Side-chain replacements in a minibinder against a DUF1922 protein

Target, a DUF1922 domain-containing protein from a Candidatus Bathyarchaeota archaeon: MENNLYSIIQCYSCGHLLLSKSGQKTKRCSYCNIRLKINKVKILAQVKSASDASRTIIALKQKRRIE

Starting binder, a 94-residue minibinder: SNLVEDVIEFGYEVAANFFDKEEANKLFDLLDKVVDAYKKSGGKPEKEVIKALIDTVEIIIELAEKKLDENPALEGVIKELKEKKKELEDLLNS

In silico complex, binder last:
């Protein structure tokens, strides 16, 4: 079964978590409006769908708050 | 660069970043239904899919406006959501 991959990335300017489709070279951060180069971003996780990516973002944010 | 896909992905990002877990999960469920309909249409933005996405975006805007005093960063997000809603409405009528 073919799987689509999404990466959960962190904006290196404002720290917000974003999702990025496999194959994107750049992505604009909608929170601080800079254009991120995907080869420079920290990748926190890879998941098979946008739904899973967004739910994983929630889990990652809560883990960081507990720390 | 598909408008429908871009708005769906933006909706998920906004829900995950700007809402608490309960609100975000409600929005994820709405977006999941739009994604399911989009997949059943073979990835073609049928009018039913576009209408469902517009309705979901309206809900996101309404909820975000209630949080604007607490989180002024939402002003730009709300503006972008309204712009995307207009683009979807134009697509629906094309």
């Amino acid at each position: 079964m073919e799987n689509n991959l999404y990466s959960i990335i962190q904006c290196y300017s404002c720290g917000h978590l974003l999702l990025s489709k496999s194959g994107q070279k750049t992505k604009r951060c909608s929170y601080c409006n800079i254009r991120l180069k995907i080869n420079k971003v920290k990748i926190l996780a890879q998941v098979k769908s946008a739904s899973d990516a967004s739910r994983t973002i929630i889990a990652l944010k809560q883990k960081r708050r507990i720390e | 660069s598909n408008l429908v896909e871009d708005v769906i992905e933006f909706g998920y990002e906004v829900a995950a970043n700007f809402f608490d877990k309960e609100e975000a999960n409600k929005l994820f469920d709405l977006l999941d239904k739009v994604v399911d309909a989009y997949k059943k249409s073979g990835g073609k933005p049928e009018k039913e899919v576009i209408k469902a996405l517009i309705d979901t975006v309206e809900i996101i805007i309404e909820l975000a406006e209630k949080k604007l005093d607490e989180n002024p960063a939402l002003e730009g997000v709300i503006k972008e959501l309204k712009e995307k809603k207009k683009e979807l409405e134009d697509l629906l009528n094309s």

The target site combines a helical face (including A50, S51, S54, R55, I58 and K61), strand residues (including Y6, L17 to L19, K21, K27 and R28) and a loop carrying S30 and Y31. The binder meets it mainly with its first two helices. All structures and binding effects here are computed, and none has been tested experimentally. Each step alters the template, meaning the best design so far, and every replacement is in the binder.

1. Imagine a binder that differs from the template only by F28->V, in helix 2. How does its affinity compare? Prediction: much higher. F28 lies against target S54, R55 and I58, whereas valine touches only R55. Meanwhile, the backbone of binder Y12 gains a hydrogen bond to target S54, and binder K21 settles against target I58 and Q62. The smaller side chain probably lets the helices seat better. V28 enters the template.

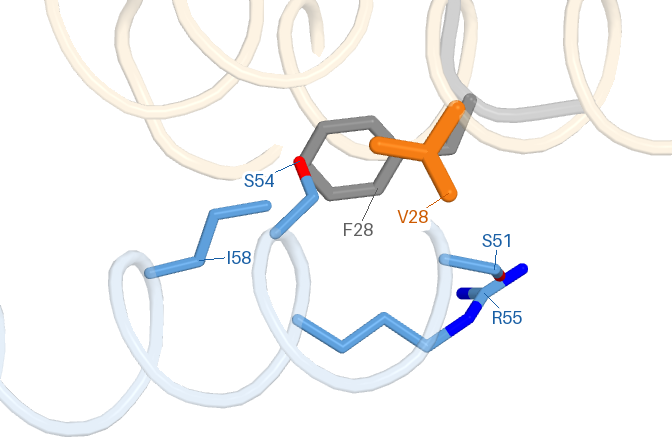
F28->V beside target S51, S54, R55 and I58, with the old side chain gray, the new one orange and target residues blue. Dashes in these pictures mark polar contacts in a single prediction; the discussion ignores those that don't recur across predictions.

2. Would the N25->L variant, also in helix 2, bind more weakly or more strongly? Prediction: more strongly. Asparagine only grazes target R55 and I58, while leucine rests against I58, a nonpolar pairing that likely outweighs the lost contact between binder I8 and target M1. L25 joins V28 in the template.

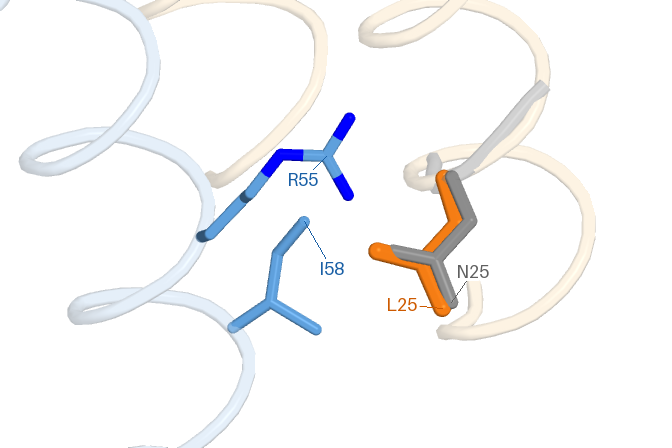
N25->L with target R55 and I58.

3. Introduce A73->F in helix 4. What happens to binding? Prediction: it decreases. The ring keeps alanine's contact with target Y31 and reaches target H16, and binder N17 gains a hydrogen bond to Y31. However, binder S1 loses its hydrogen bond to target K21, so the added bulk may shift the binder. A73 stays.

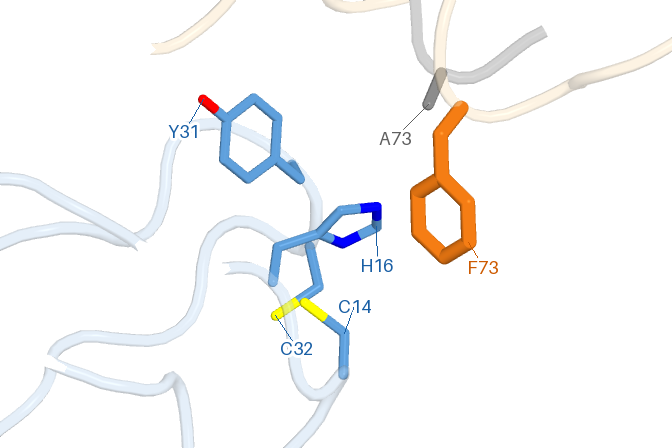
A73->F with target C14, H16, Y31 and C32.

4. Suppose the only change is L63->A, in helix 3. How does affinity compare? Prediction: roughly unchanged. Neither side chain makes lasting contact with the target, which probably explains the tolerance, although binder A73 slips off target Y31. With no clear gain, the template keeps L63.

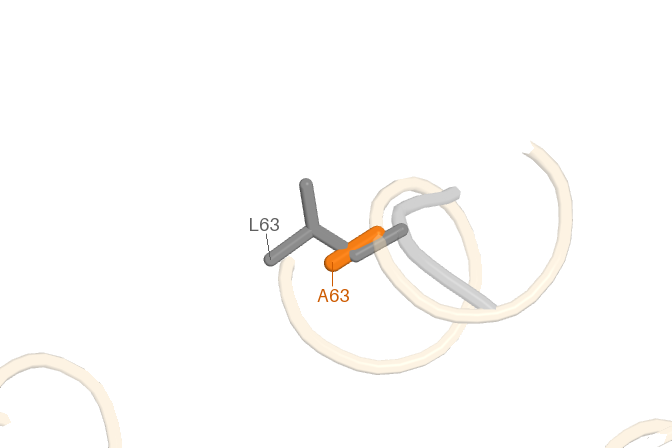
L63->A, with no target residue near enough to draw.

5. Does A16->Q, in helix 1, weaken or strengthen binding? Prediction: it weakens it greatly. Alanine sits against target S54 and I57 and bonds through its backbone to K61. Glutamine preserves all this, adding a hydrogen bond to S54 and contact with I58. Binder N17 gains a bond to target S30 but loses its bond to the backbone of target L17, while binder Y12 and E13 lose theirs to target S54 and S30. The longer side chain seems to displace its neighbors. A16 stays.

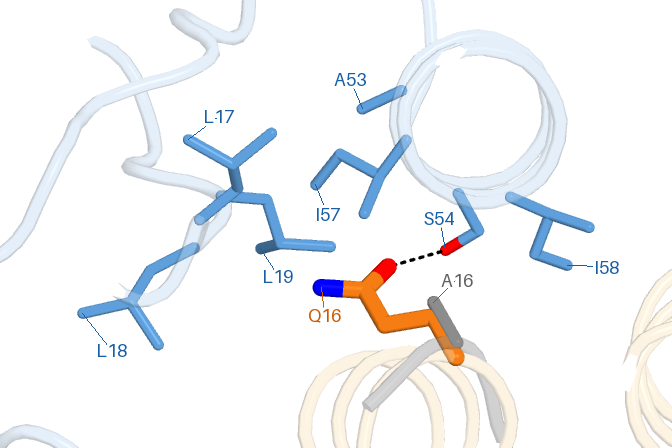
A16->Q with target L17, L18, L19, A53, S54, I57 and I58.

6. What happens to binding with Y12->S, in helix 1? Prediction: it falls sharply. Tyrosine covers target A50, S51 and S54. Serine retains the backbone bond to S54 but packs only against A50, and binder E13 loses its bond to target S30. A new contact between binder V28 and target S51 apparently cannot replace the ring's broad surface. Y12 stays.

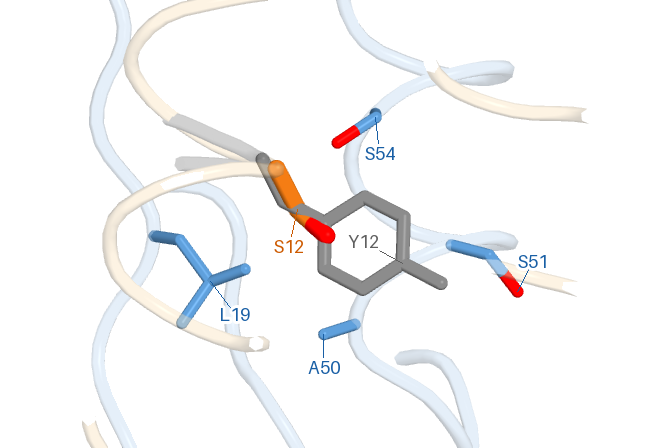
Y12->S with target L19, A50, S51 and S54.

7. Picture the template with E13->W, in helix 1. How does affinity compare? Prediction: much lower. Glutamate lies against target L18 and L19, hydrogen-bonds to S30 and the L19 backbone, and forms a salt bridge with K27. Tryptophan touches L18, L19, S30 and Y31 and bonds to the L17 backbone, but gives up glutamate's polar links. Binder Y12 also loses its bond to target S54. Extra surface seems a poor substitute for a well-placed carboxylate. E13 stays.

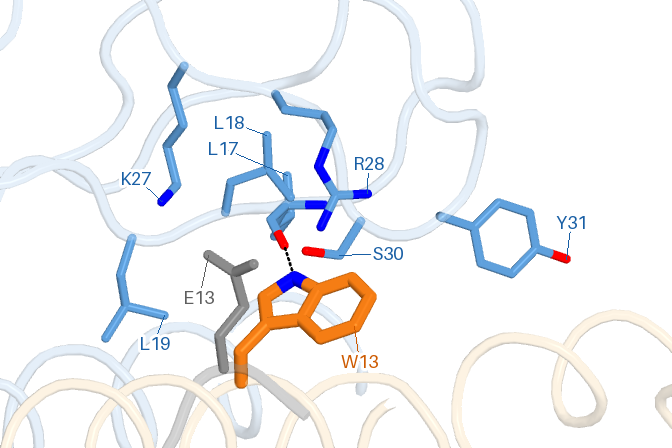
E13->W with target L17, L18, L19, K27, R28, S30 and Y31.

8. Would S1->E, at the binder's N-terminus, give weaker or stronger binding? Prediction: weaker, most likely. Serine hydrogen-bonds to target K21. Glutamate could in principle pair with that lysine, yet it finds no stable partner, and the missing bond may account for the drop. S1 stays.

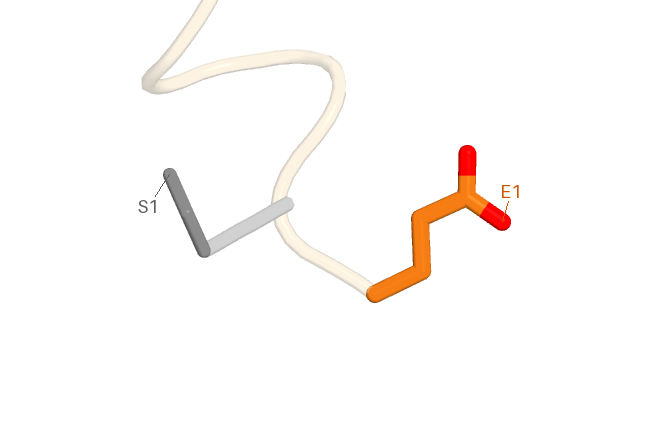
S1->E, with the old binder laid onto the new pose and no target residue near enough to draw.

9. Make the replacement E80->D in helix 4. What happens to binding? Prediction: it holds about level. The shorter aspartate keeps the charge but loses the salt bridge to target R28, suggesting that this pair contributes little. The template keeps E80.

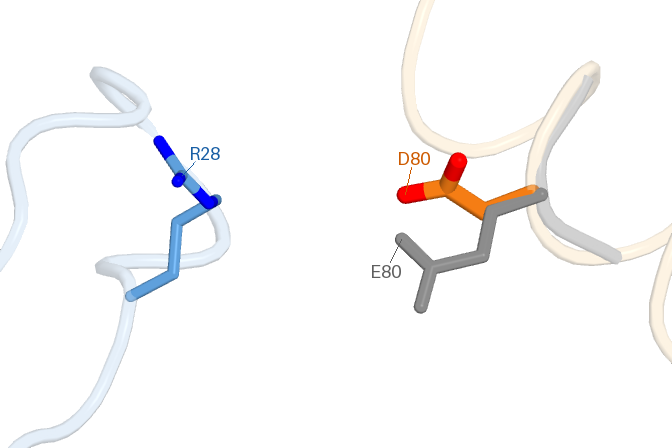
E80->D with target R28.

10. If E13->M is the only difference from the template, how does affinity compare? Prediction: much lower. Methionine is flexible and slimmer than tryptophan, but it retains only contact with target L19. The salt bridge and hydrogen bonds disappear, which points to glutamate's chemistry mattering beyond its size. E13 stays.

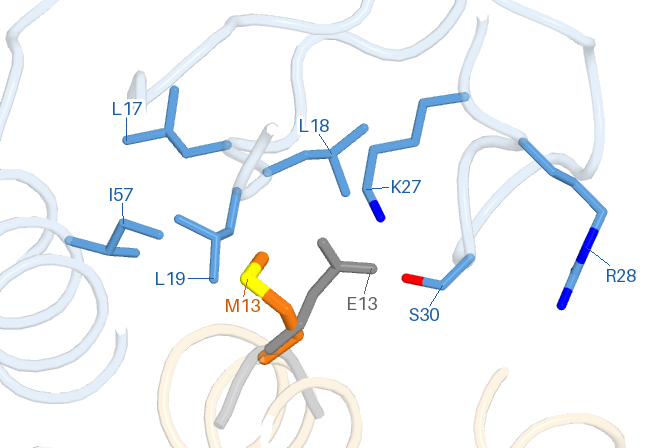
E13->M with target L17, L18, L19, K27, R28, S30 and I57.

11. Would the Y12->H variant bind more weakly or more strongly? Prediction: more weakly, though the loss is smaller than with serine. Histidine still covers target A50, S51 and S54, and it hydrogen-bonds to S54 and the A50 backbone. Binder A73 loses contact with target Y31. A smaller, more polar ring appears to do only part of tyrosine's job. Y12 stays.

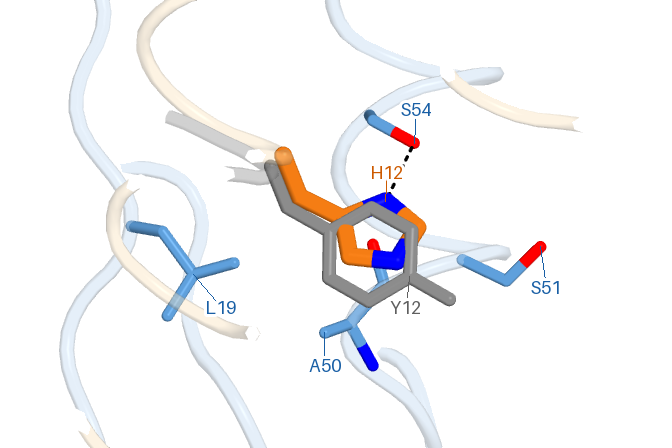
Y12->H with target L19, A50, S51 and S54.

12. Introduce D32->A in helix 2. How does binding respond? Prediction: it drops steeply. Aspartate hydrogen-bonds to target S51 and forms a salt bridge with R55, and alanine can do neither. Binder I8 regains contact with target M1, apparently little compensation for losing an anchor on the target helix. D32 stays.

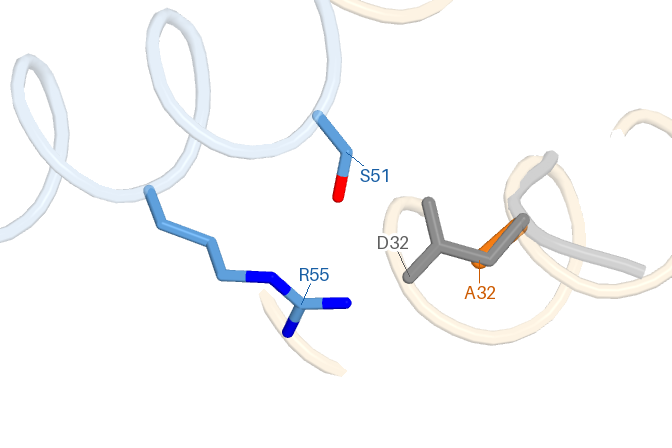
D32->A with target S51 and R55.

13. Consider a version with E9->A, in helix 1. How does its affinity compare? Prediction: lower. Glutamate lies against target Y6 and K21, with a hydrogen bond to the first and a salt bridge to the second. Alanine merely touches Y6, so the carboxylate's interactions probably help hold the binder. E9 stays.

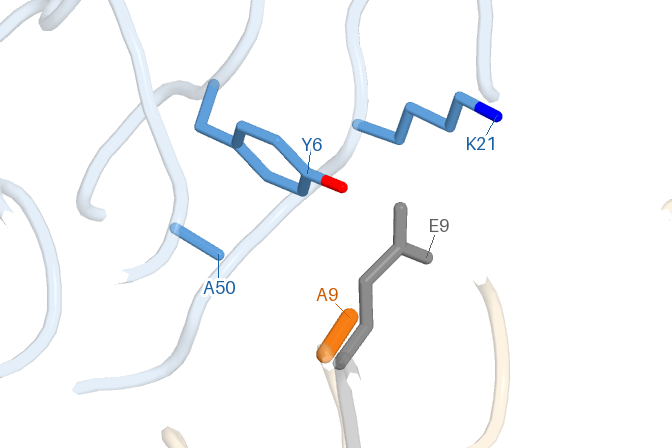
E9->A with target Y6, K21 and A50.

14. Does E13->F make binding weaker or stronger? Prediction: far weaker. The ring rests on target L18 and S30 but cannot supply glutamate's hydrogen bonds or salt bridge. The wider interface also rearranges: among other shifts, binder N17 gains bonds to target Y31, while binder Y12 loses its bond to target S54. Missing polar links are again the likely cause. E13 stays.

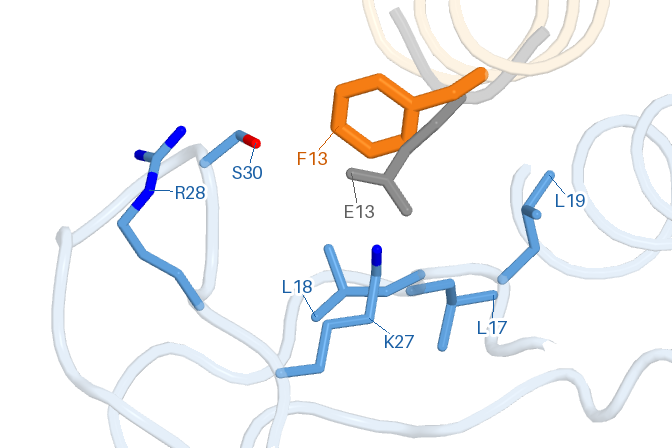
E13->F with target L17, L18, L19, K27, R28 and S30.

15. What happens to binding with V28->F, now that L25 is present? Prediction: it decreases greatly. Phenylalanine again reaches beyond target R55 to S54 and I58, but binder S1, Y12 and N17 lose hydrogen bonds to target K21, S54 and K61, respectively. This mirrors step 1 and supports the idea that the ring props the interface apart. V28 stays.

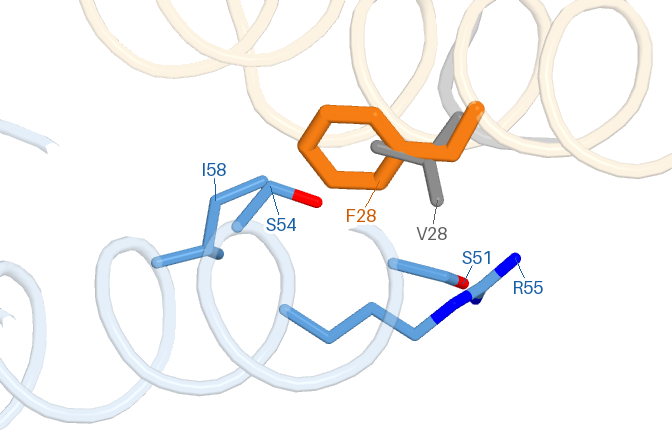
V28->F with target S51, S54, R55 and I58.

16. Imagine the template carrying A16->F. How does affinity compare? Prediction: much lower. The ring keeps alanine's contacts and adds target L17, L18 and L19. Yet binder Y12 loses both its packing and its bond to target S54, and binder S1 lets go of target K21. Since polar glutamine also fares poorly, size is the likely problem. A16 stays.

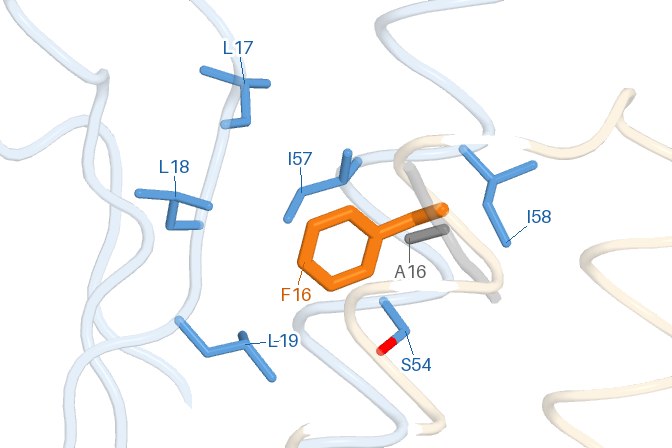
A16->F with target L17, L18, L19, S54, I57 and I58.

17. Would the E13->R variant bind more weakly or more strongly? Prediction: far more weakly. The model yields no reliable bound arrangement, so no new contacts can be assigned. Arginine plausibly removes the carboxylate's links while also placing a positive charge near target K27. E13 stays.

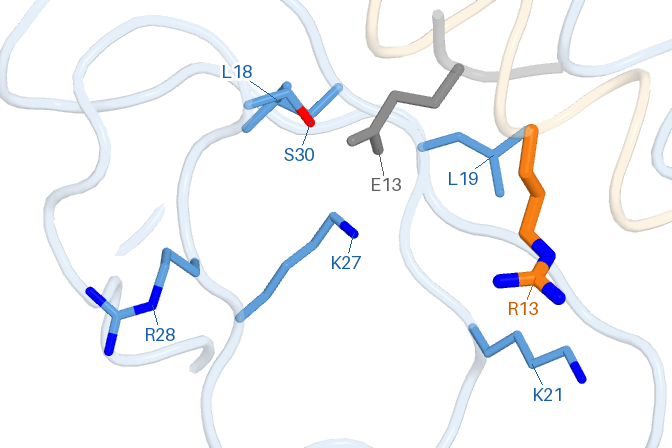
E13->R with target L18, L19, K21, K27, R28 and S30.

The best design overall carries F28->V and N25->L. It is predicted to bind far better than the starting binder, with a confidently modelled interface.

Final binder: SNLVEDVIEFGYEVAANFFDKEEALKLVDLLDKVVDAYKKSGGKPEKEVIKALIDTVEIIIELAEKKLDENPALEGVIKELKEKKKELEDLLNS

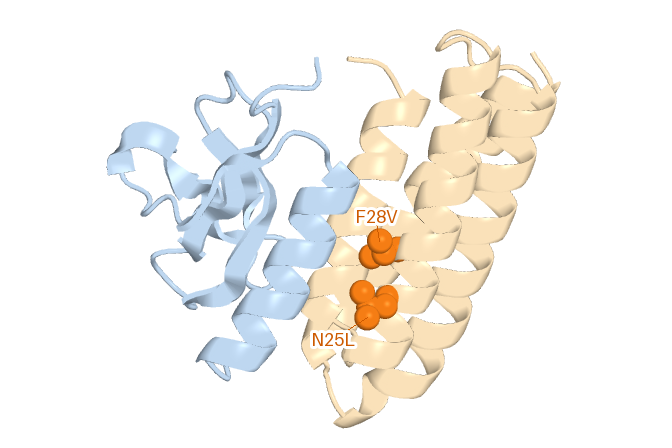
The whole final complex, with the target pale blue, the binder pale orange and side chains that differ from the start shown as orange spheres.

For this target, the predictions favor acidic side chains at particular binder positions: E13 facing target K27, S30 and the L19 backbone, D32 facing S51 and R55, and E9 facing Y6 and K21. Binder S1 is also preferred to glutamate, whereas the salt bridge from binder E80 appears dispensable. Along the target helix, they favor a broad ring at binder 12, a leucine at 25 against target I58, and compact side chains at 16 and 28. They argue against removing the charge at binder 9, 13 or 32, reversing it at 13, shrinking Y12, or adding bulk at 16, 28 or 73, where extra local contact comes with lost hydrogen bonds elsewhere.